# Minibinder variants against an IclR family regulator

The target is an IclR family transcriptional regulator from Pseudomonadota, possibly represented here by only part of the protein.

Target sequence: MDTNYTRSGKPRVQTAARTVQILKHVARQRGPGISAKQISDDLSIPRQVVYHLIHTLVETDMLRKIGGSSYALGFGVASIADGFKRQLAAPGMMAELAEQAAKITGETAYIVGWIDGEIVVMATATGTAPIRAGEIAQGTTGDAHARASGKMLLSMVHPSERDQYLSKHELRKRTQNTIIDVEVFKGELAQTRERGFAFENEEYAPGLSCLAVPIGKMPSQMVLGLSAPSERFNDNLDRYVDRLKDIAKR

The site combines a helix-and-loop stretch, hydrophobic strand residues and neighboring loops. A 70-residue minibinder covers it with its first two helices and their connecting loop.

Starting binder sequence: SNLAYFIGADLSIYSLRLFRNQVKQMIYHGDDDKEMIRKARDYLKEELKTADDAKRPVIEEIIAQLESML

In silico complex, binder last:
């Protein structure tokens, strides 16, 4: 067995992987920061190792100490985030489509592309409704089977790309409505392609429903998506579909 | 044509990858909108003049693909 990279996916340089793991873990915290002890406990990494890696992360401005033994993201992260946003920017007219959808519907809208075998959120526009779907971060990937945008894109890609995606990704259950059977999911994709839009009913998160339409003619490499609280979404589905289709074919 | 969404836009590296994929789909399906293909090619030739090192090879690849359709 190649000890540098095993079939289990073990990284070639474990300390580098752990360093990135710690940085990502800190980034996920909802509060102001997290202690080295909690990082060690959460990630099952020995405390001595965590302290060594945090020292490097602080020294490189990726983390900062905020009091006691608590850590938050360092200011150096901002430049990395800016670089990523520039690299991921949707074509200019595409971002306008999301803004128009958010303005007309009041709901959160987004542009999603099919890039390197993954769905990628390329632009978002916040809706104006007081109670609305939470923001979907630019660069978000994963769980395409549970997202309206993912279903729409997967329905349009070549069957070999679809099958490759399904071979590499487990259809993880996120809610009681998530489609987790591959054959049922393929049937859903066929219906989505025939219908010309995707509908996702609380399959990603409870209380949240989404729709997506192709941008331009099918097949398309990008989709315009809309997310809203399910109650309002279900009352407005036909109107949302009509509005998004009109915007996306412009 | 879906090419219209790319012409005249400020194109990030990921947007250029989408552009490339769009052209590949047109070749696969036999889409033959020559007026739009010429416009996209001419636009990319202008963009190539100021392209950075990361974008240049992708732009060149798309231009070659578009020219193969003409």

Residues numbered up to 70 below are the binder's, and higher numbers are the target's. Helix 1 lies against Pro91, Met94 and the Ile215–Lys217 loop, the connecting loop meets Gln87 and Ala89, and helix 2 crosses Ile115 and Met122.

Every structure and effect on binding here comes from computation, not experiment. Each design modifies the template, meaning the best binder so far.

## 1. Position 12

Introduce asparagine in place of Ser12 and you get no predicted shift in binding. Asparagine keeps this loop position's hydrogen bonds to the Gln87 and Ala89 backbones and adds one to the Arg86 backbone. Packing against Ala89 disappears, along with contacts from Leu11, Ile13 and the Tyr14 backbone, perhaps offsetting the gain. Serine stays.

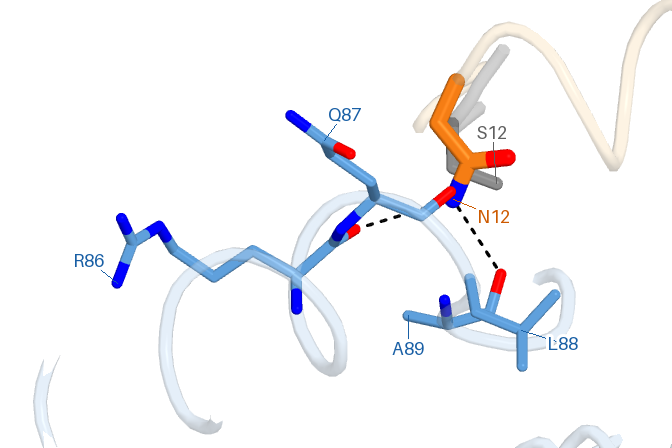
Asparagine (orange) in place of Ser12 (gray), with target residues Arg86 to Ala89 (blue). These views use one predicted model apiece and draw its polar contacts as dashes; the text follows the consensus of the predictions, so the two can differ.

## 2. Positions 13 and 14

Lysine in place of Ile13 with phenylalanine in place of Tyr14 is predicted to reduce affinity relative to the template. Both original residues touch Gln87 from the start of helix 2, and Tyr14 also reaches Leu88 and Ile115. The variant cannot be placed reliably, so its contacts offer no explanation. Neither mutation is kept.

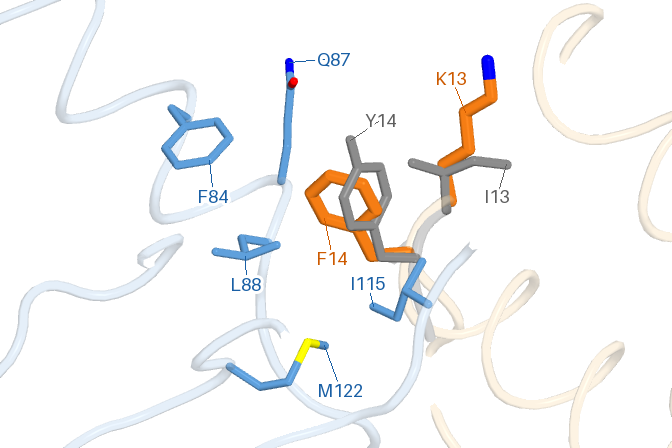
Lys13 and Phe14 near target residues Gln87, Leu88 and Ile115.

## 3. Positions 9 and 10

With leucine in place of Ala9 and lysine in place of Asp10, modelled binding weakens. In the template's loop, Ala9 rests on Pro91, while Asp10 only grazes Pro91 and Gly92. Added bulk or reversed charge could be responsible, but the variant's bound arrangement is uncertain. Both are dropped.

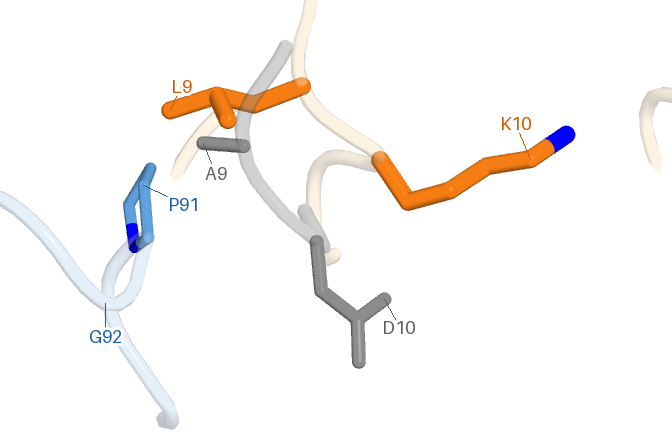
Leu9 and Lys10 beside target residues Pro91 and Gly92.

## 4. Position 14

Putting tryptophan in place of Tyr14 is expected to leave binding about the same. The larger ring still covers Leu88 and Ile115 but loses Gln87. Elsewhere, Asn21 gains a hydrogen bond to the Trp114 backbone and Arg17 loses its salt bridge to Asp116. This hydrophobic patch seems to accept either ring, and tyrosine stays.

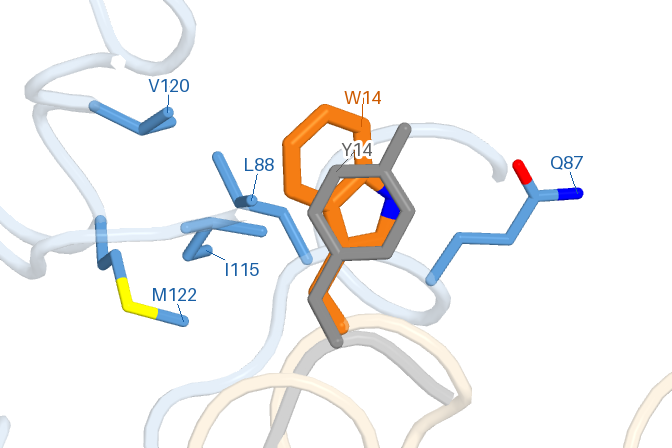
Tryptophan in place of Tyr14, with target residues Gln87, Leu88 and Ile115.

## 5. Positions 5 and 12

Introduce arginine in place of Tyr5 and phenylalanine in place of Ser12, and predicted binding declines. Tyr5, on helix 1, lies against Met94 and Ile215 and hydrogen-bonds to the Ala248 and Arg250 backbones. A charge may suit that hydrophobic surface poorly, and phenylalanine lacks serine's hydroxyl, though no dependable structure tests either idea. The template stands.

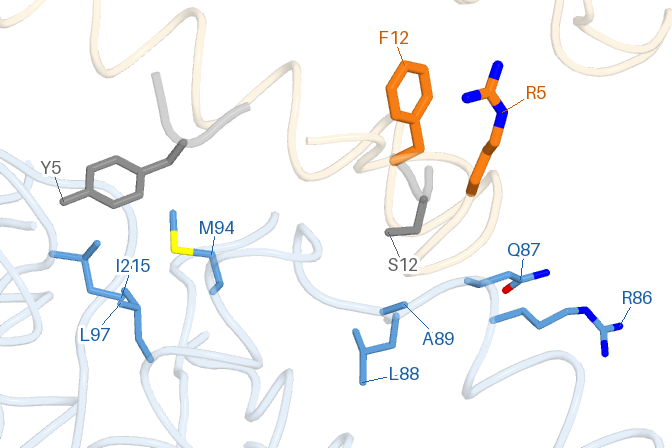
Arg5 and Phe12 laid onto the template's pose, near target residues Gln87, Ala89, Met94 and Ile215.

## 6. Positions 11 and 18

Compared with the template, isoleucine in place of Leu11 plus phenylalanine in place of Leu18 is predicted to lower affinity. Leu11 touches Pro91 from the loop, and Leu18 sits among Ile115, Met122 and Met222. A rigid ring might crowd that pocket, but the pose is uncertain and neither mutation is tested alone. Both are set aside.

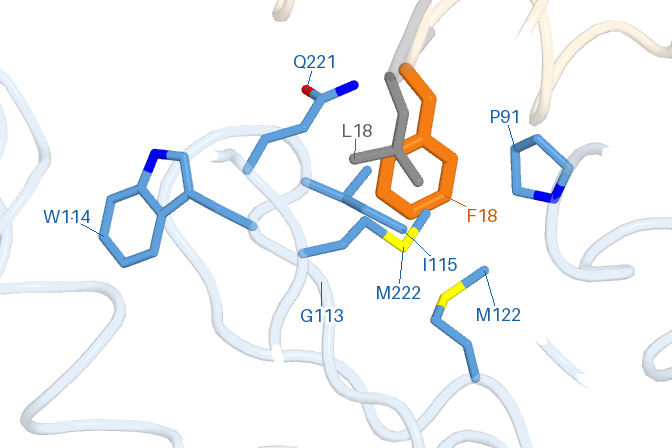
Phenylalanine in place of Leu18, among target residues Ile115, Met122 and Met222.

## 7. Positions 9 and 29

With glycine in place of Ala9 and threonine in place of His29, computed binding improves greatly. Glycine gives up the Pro91 contact, while threonine, late in helix 2, settles against Pro219, which histidine only brushes. Phe6 also gains Met94, Arg17 gains Ile115, and Asn21 hydrogen-bonds to the Trp114 backbone. Both helices may be seating better, though neither mutation can take sole credit. This becomes the template.

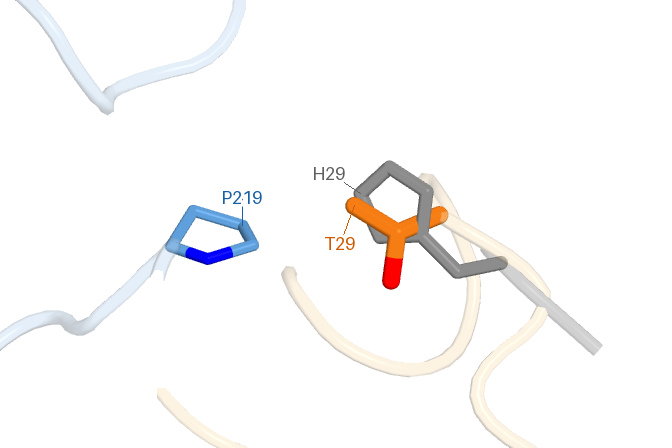
Threonine in place of His29, beside target residue Pro219.

## 8. Positions 14 and 17

Adding phenylalanine in place of Tyr14 and glutamine in place of Arg17 is expected to make binding weaker. Phenylalanine keeps tyrosine's contacts and adds Phe84. The shorter, neutral glutamine loses the Asp116 salt bridge and most contact with Ile115, and Phe6 leaves Met94. That suggests a cost at position 17, although design 4 loses the salt bridge without penalty. Neither is retained.

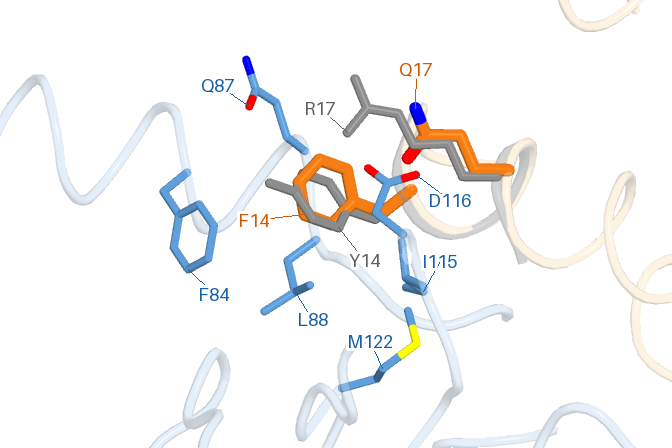
Phe14 and Gln17 with target residues Phe84, Ile115 and Asp116.

## 9. Position 5

Introduce threonine in place of Tyr5 and the prediction is a steep decline in binding. Threonine touches Met94 and Met222 but loses the packing against Ile215, Gly216 and Arg250 and the backbone hydrogen bonds. Phe6, Arg17 and Gln25 also shed contacts. Threonine appears too short, so tyrosine stays.

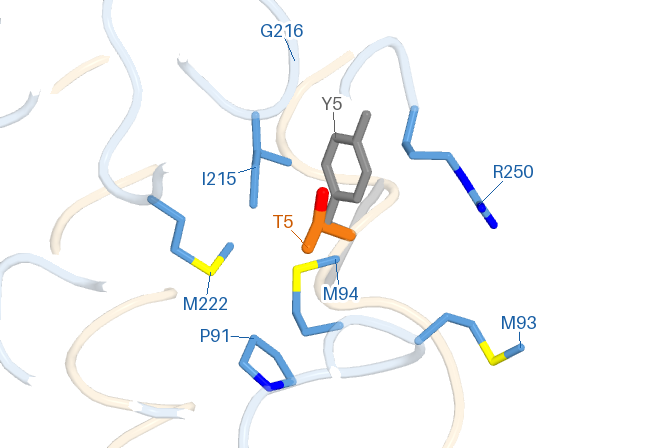
Threonine in place of Tyr5, with target residues Met94, Ile215, Met222 and Arg250.

## 10. Positions 15 and 25

Alanine in place of Ser15 with proline in place of Gln25 is predicted to cut affinity sharply. Alanine cannot make serine's hydrogen bond to the Ala89 backbone. Proline lacks the amide with which glutamine can bond to Met156, Ser220 and Gln221, and may distort helix 2. No reliable complex emerges, and both are rejected.

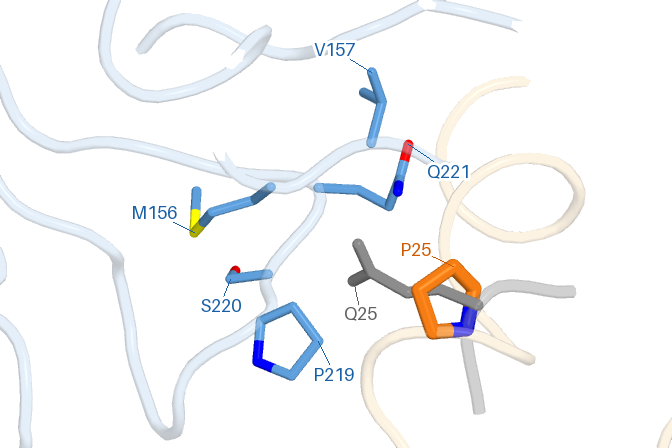
Proline in place of Gln25, laid onto the template's pose near target residues Met156 and Pro219 to Gln221.

## 11. Position 6

With valine in place of Phe6, modelled binding weakens greatly. The original ring on helix 1 spans Pro91, Met94 and Met222. Valine is probably too small to bridge them and is less suited to a helix, although its placement is unresolved. Phenylalanine remains.

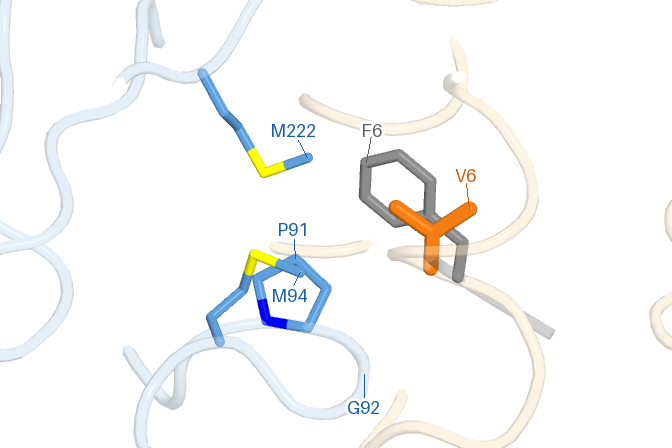
Valine in place of Phe6, with target residues Pro91, Met94 and Met222.

## 12. Position 25

Putting methionine in place of Gln25 is expected to make binding tighter. Glutamine's hydrogen bonds go, while methionine keeps contact with Pro219 and Gln221 and adds Val157. Nonpolar packing may be worth more here than polar bonds that compete with water. Met25 joins the template.

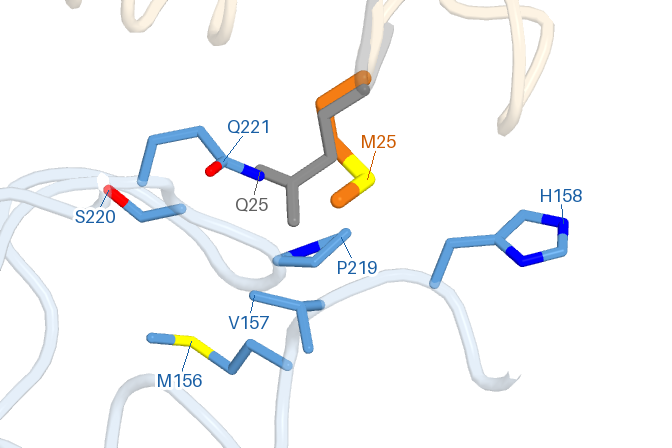
Methionine in place of Gln25, with target residues Val157, Pro219 and Gln221.

## 13. Position 18

Introduce proline in place of Leu18 and predicted binding falls sharply. In this template, leucine contacts Met94, Gly113, Ile115, Met122, Gln221 and Met222. Proline likely underfills that pocket and disrupts helix 2, though there is no trustworthy pose to confirm it. Leucine stays.

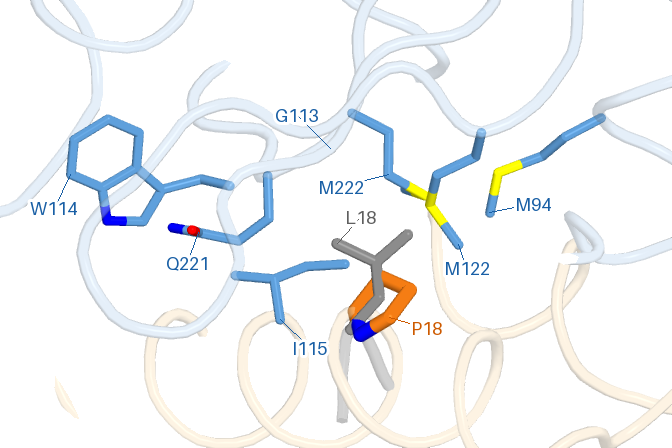
Proline in place of Leu18, laid onto the template's pose among target residues Ile115, Met122 and Met222.

## 14. Position 5

Phenylalanine in place of Tyr5, compared with the template, is predicted to reduce affinity. The ring keeps its packing partners, but the hydrogen bonds to the Ala248 and Arg250 backbones vanish with the hydroxyl. Taken with threonine's larger loss, this suggests that ring and hydroxyl both contribute. Tyrosine is kept.

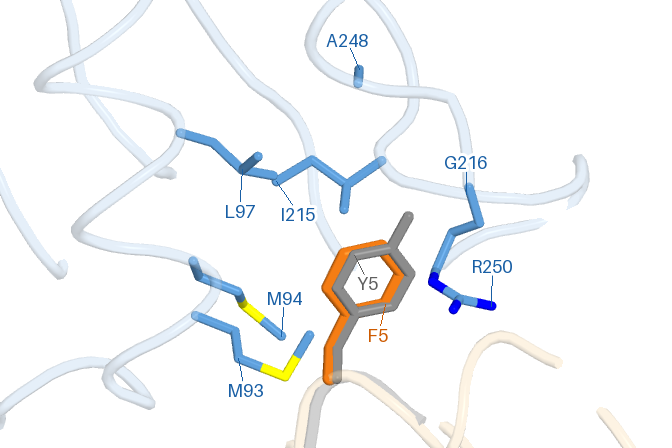
Phenylalanine in place of Tyr5, with target residues Met94, Ile215, Ala248 and Arg250.

## 15. Positions 9 and 21

With alanine in place of Gly9 and serine in place of Asn21, computed binding improves. The restored alanine only skims Pro91. Serine keeps asparagine's hydrogen bond from helix 2 to the Trp114 backbone and adds one to Gln221, while Arg20 gains a salt bridge to Asp116. The contacts point toward serine, but its effect is not isolated. Both are carried forward.

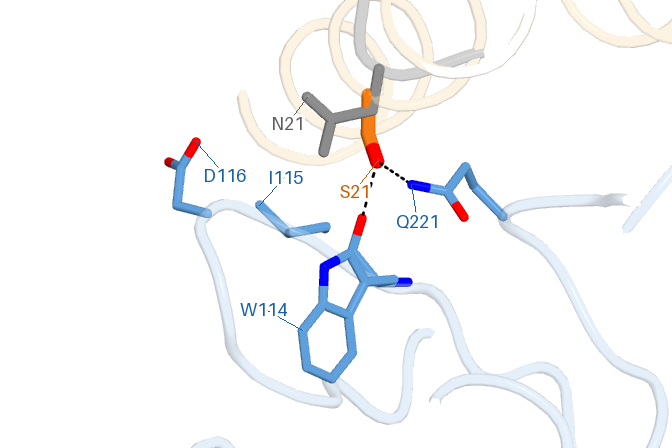
Serine in place of Asn21, with target residues Trp114, Asp116 and Gln221.

## What the target wants

Design 15 ranks best and is predicted to bind far better than the start, from which it differs by Ser21, Met25 and Thr29.

Final binder sequence: SNLAYFIGADLSIYSLRLFRSQVKMMIYTGDDDKEMIRKARDYLKEELKTADDAKRPVIEEIIAQLESML

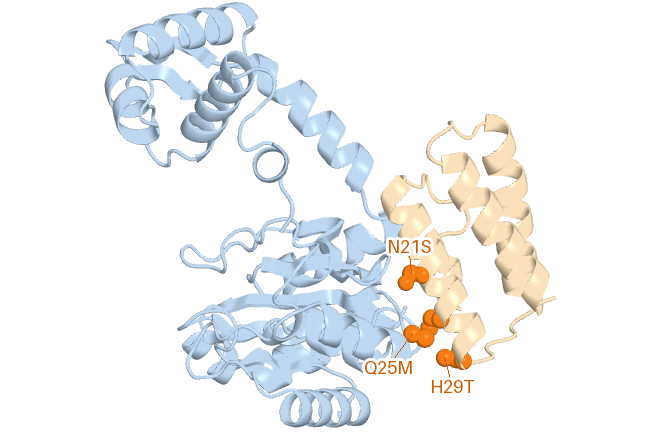
The final complex, with the target pale blue, the binder pale orange and the side chains that differ from the start as orange spheres.

The predictions favor a hydrophobic center built from Tyr5, Phe6 and Leu18, with the tyrosine hydroxyl reaching target backbone. Around it, position 12 accepts serine or asparagine, Ser15 bonds to Ala89, and position 14 accepts tyrosine or tryptophan. Farther along helix 2, they favor nonpolar methionine at 25. Paired mutations lend less direct support to arginine at 17, a small hydrogen-bonding residue at 21 and threonine at 29.

They disfavor small side chains at 5 and 6, loss of the Tyr5 hydroxyl, and proline within helix 2.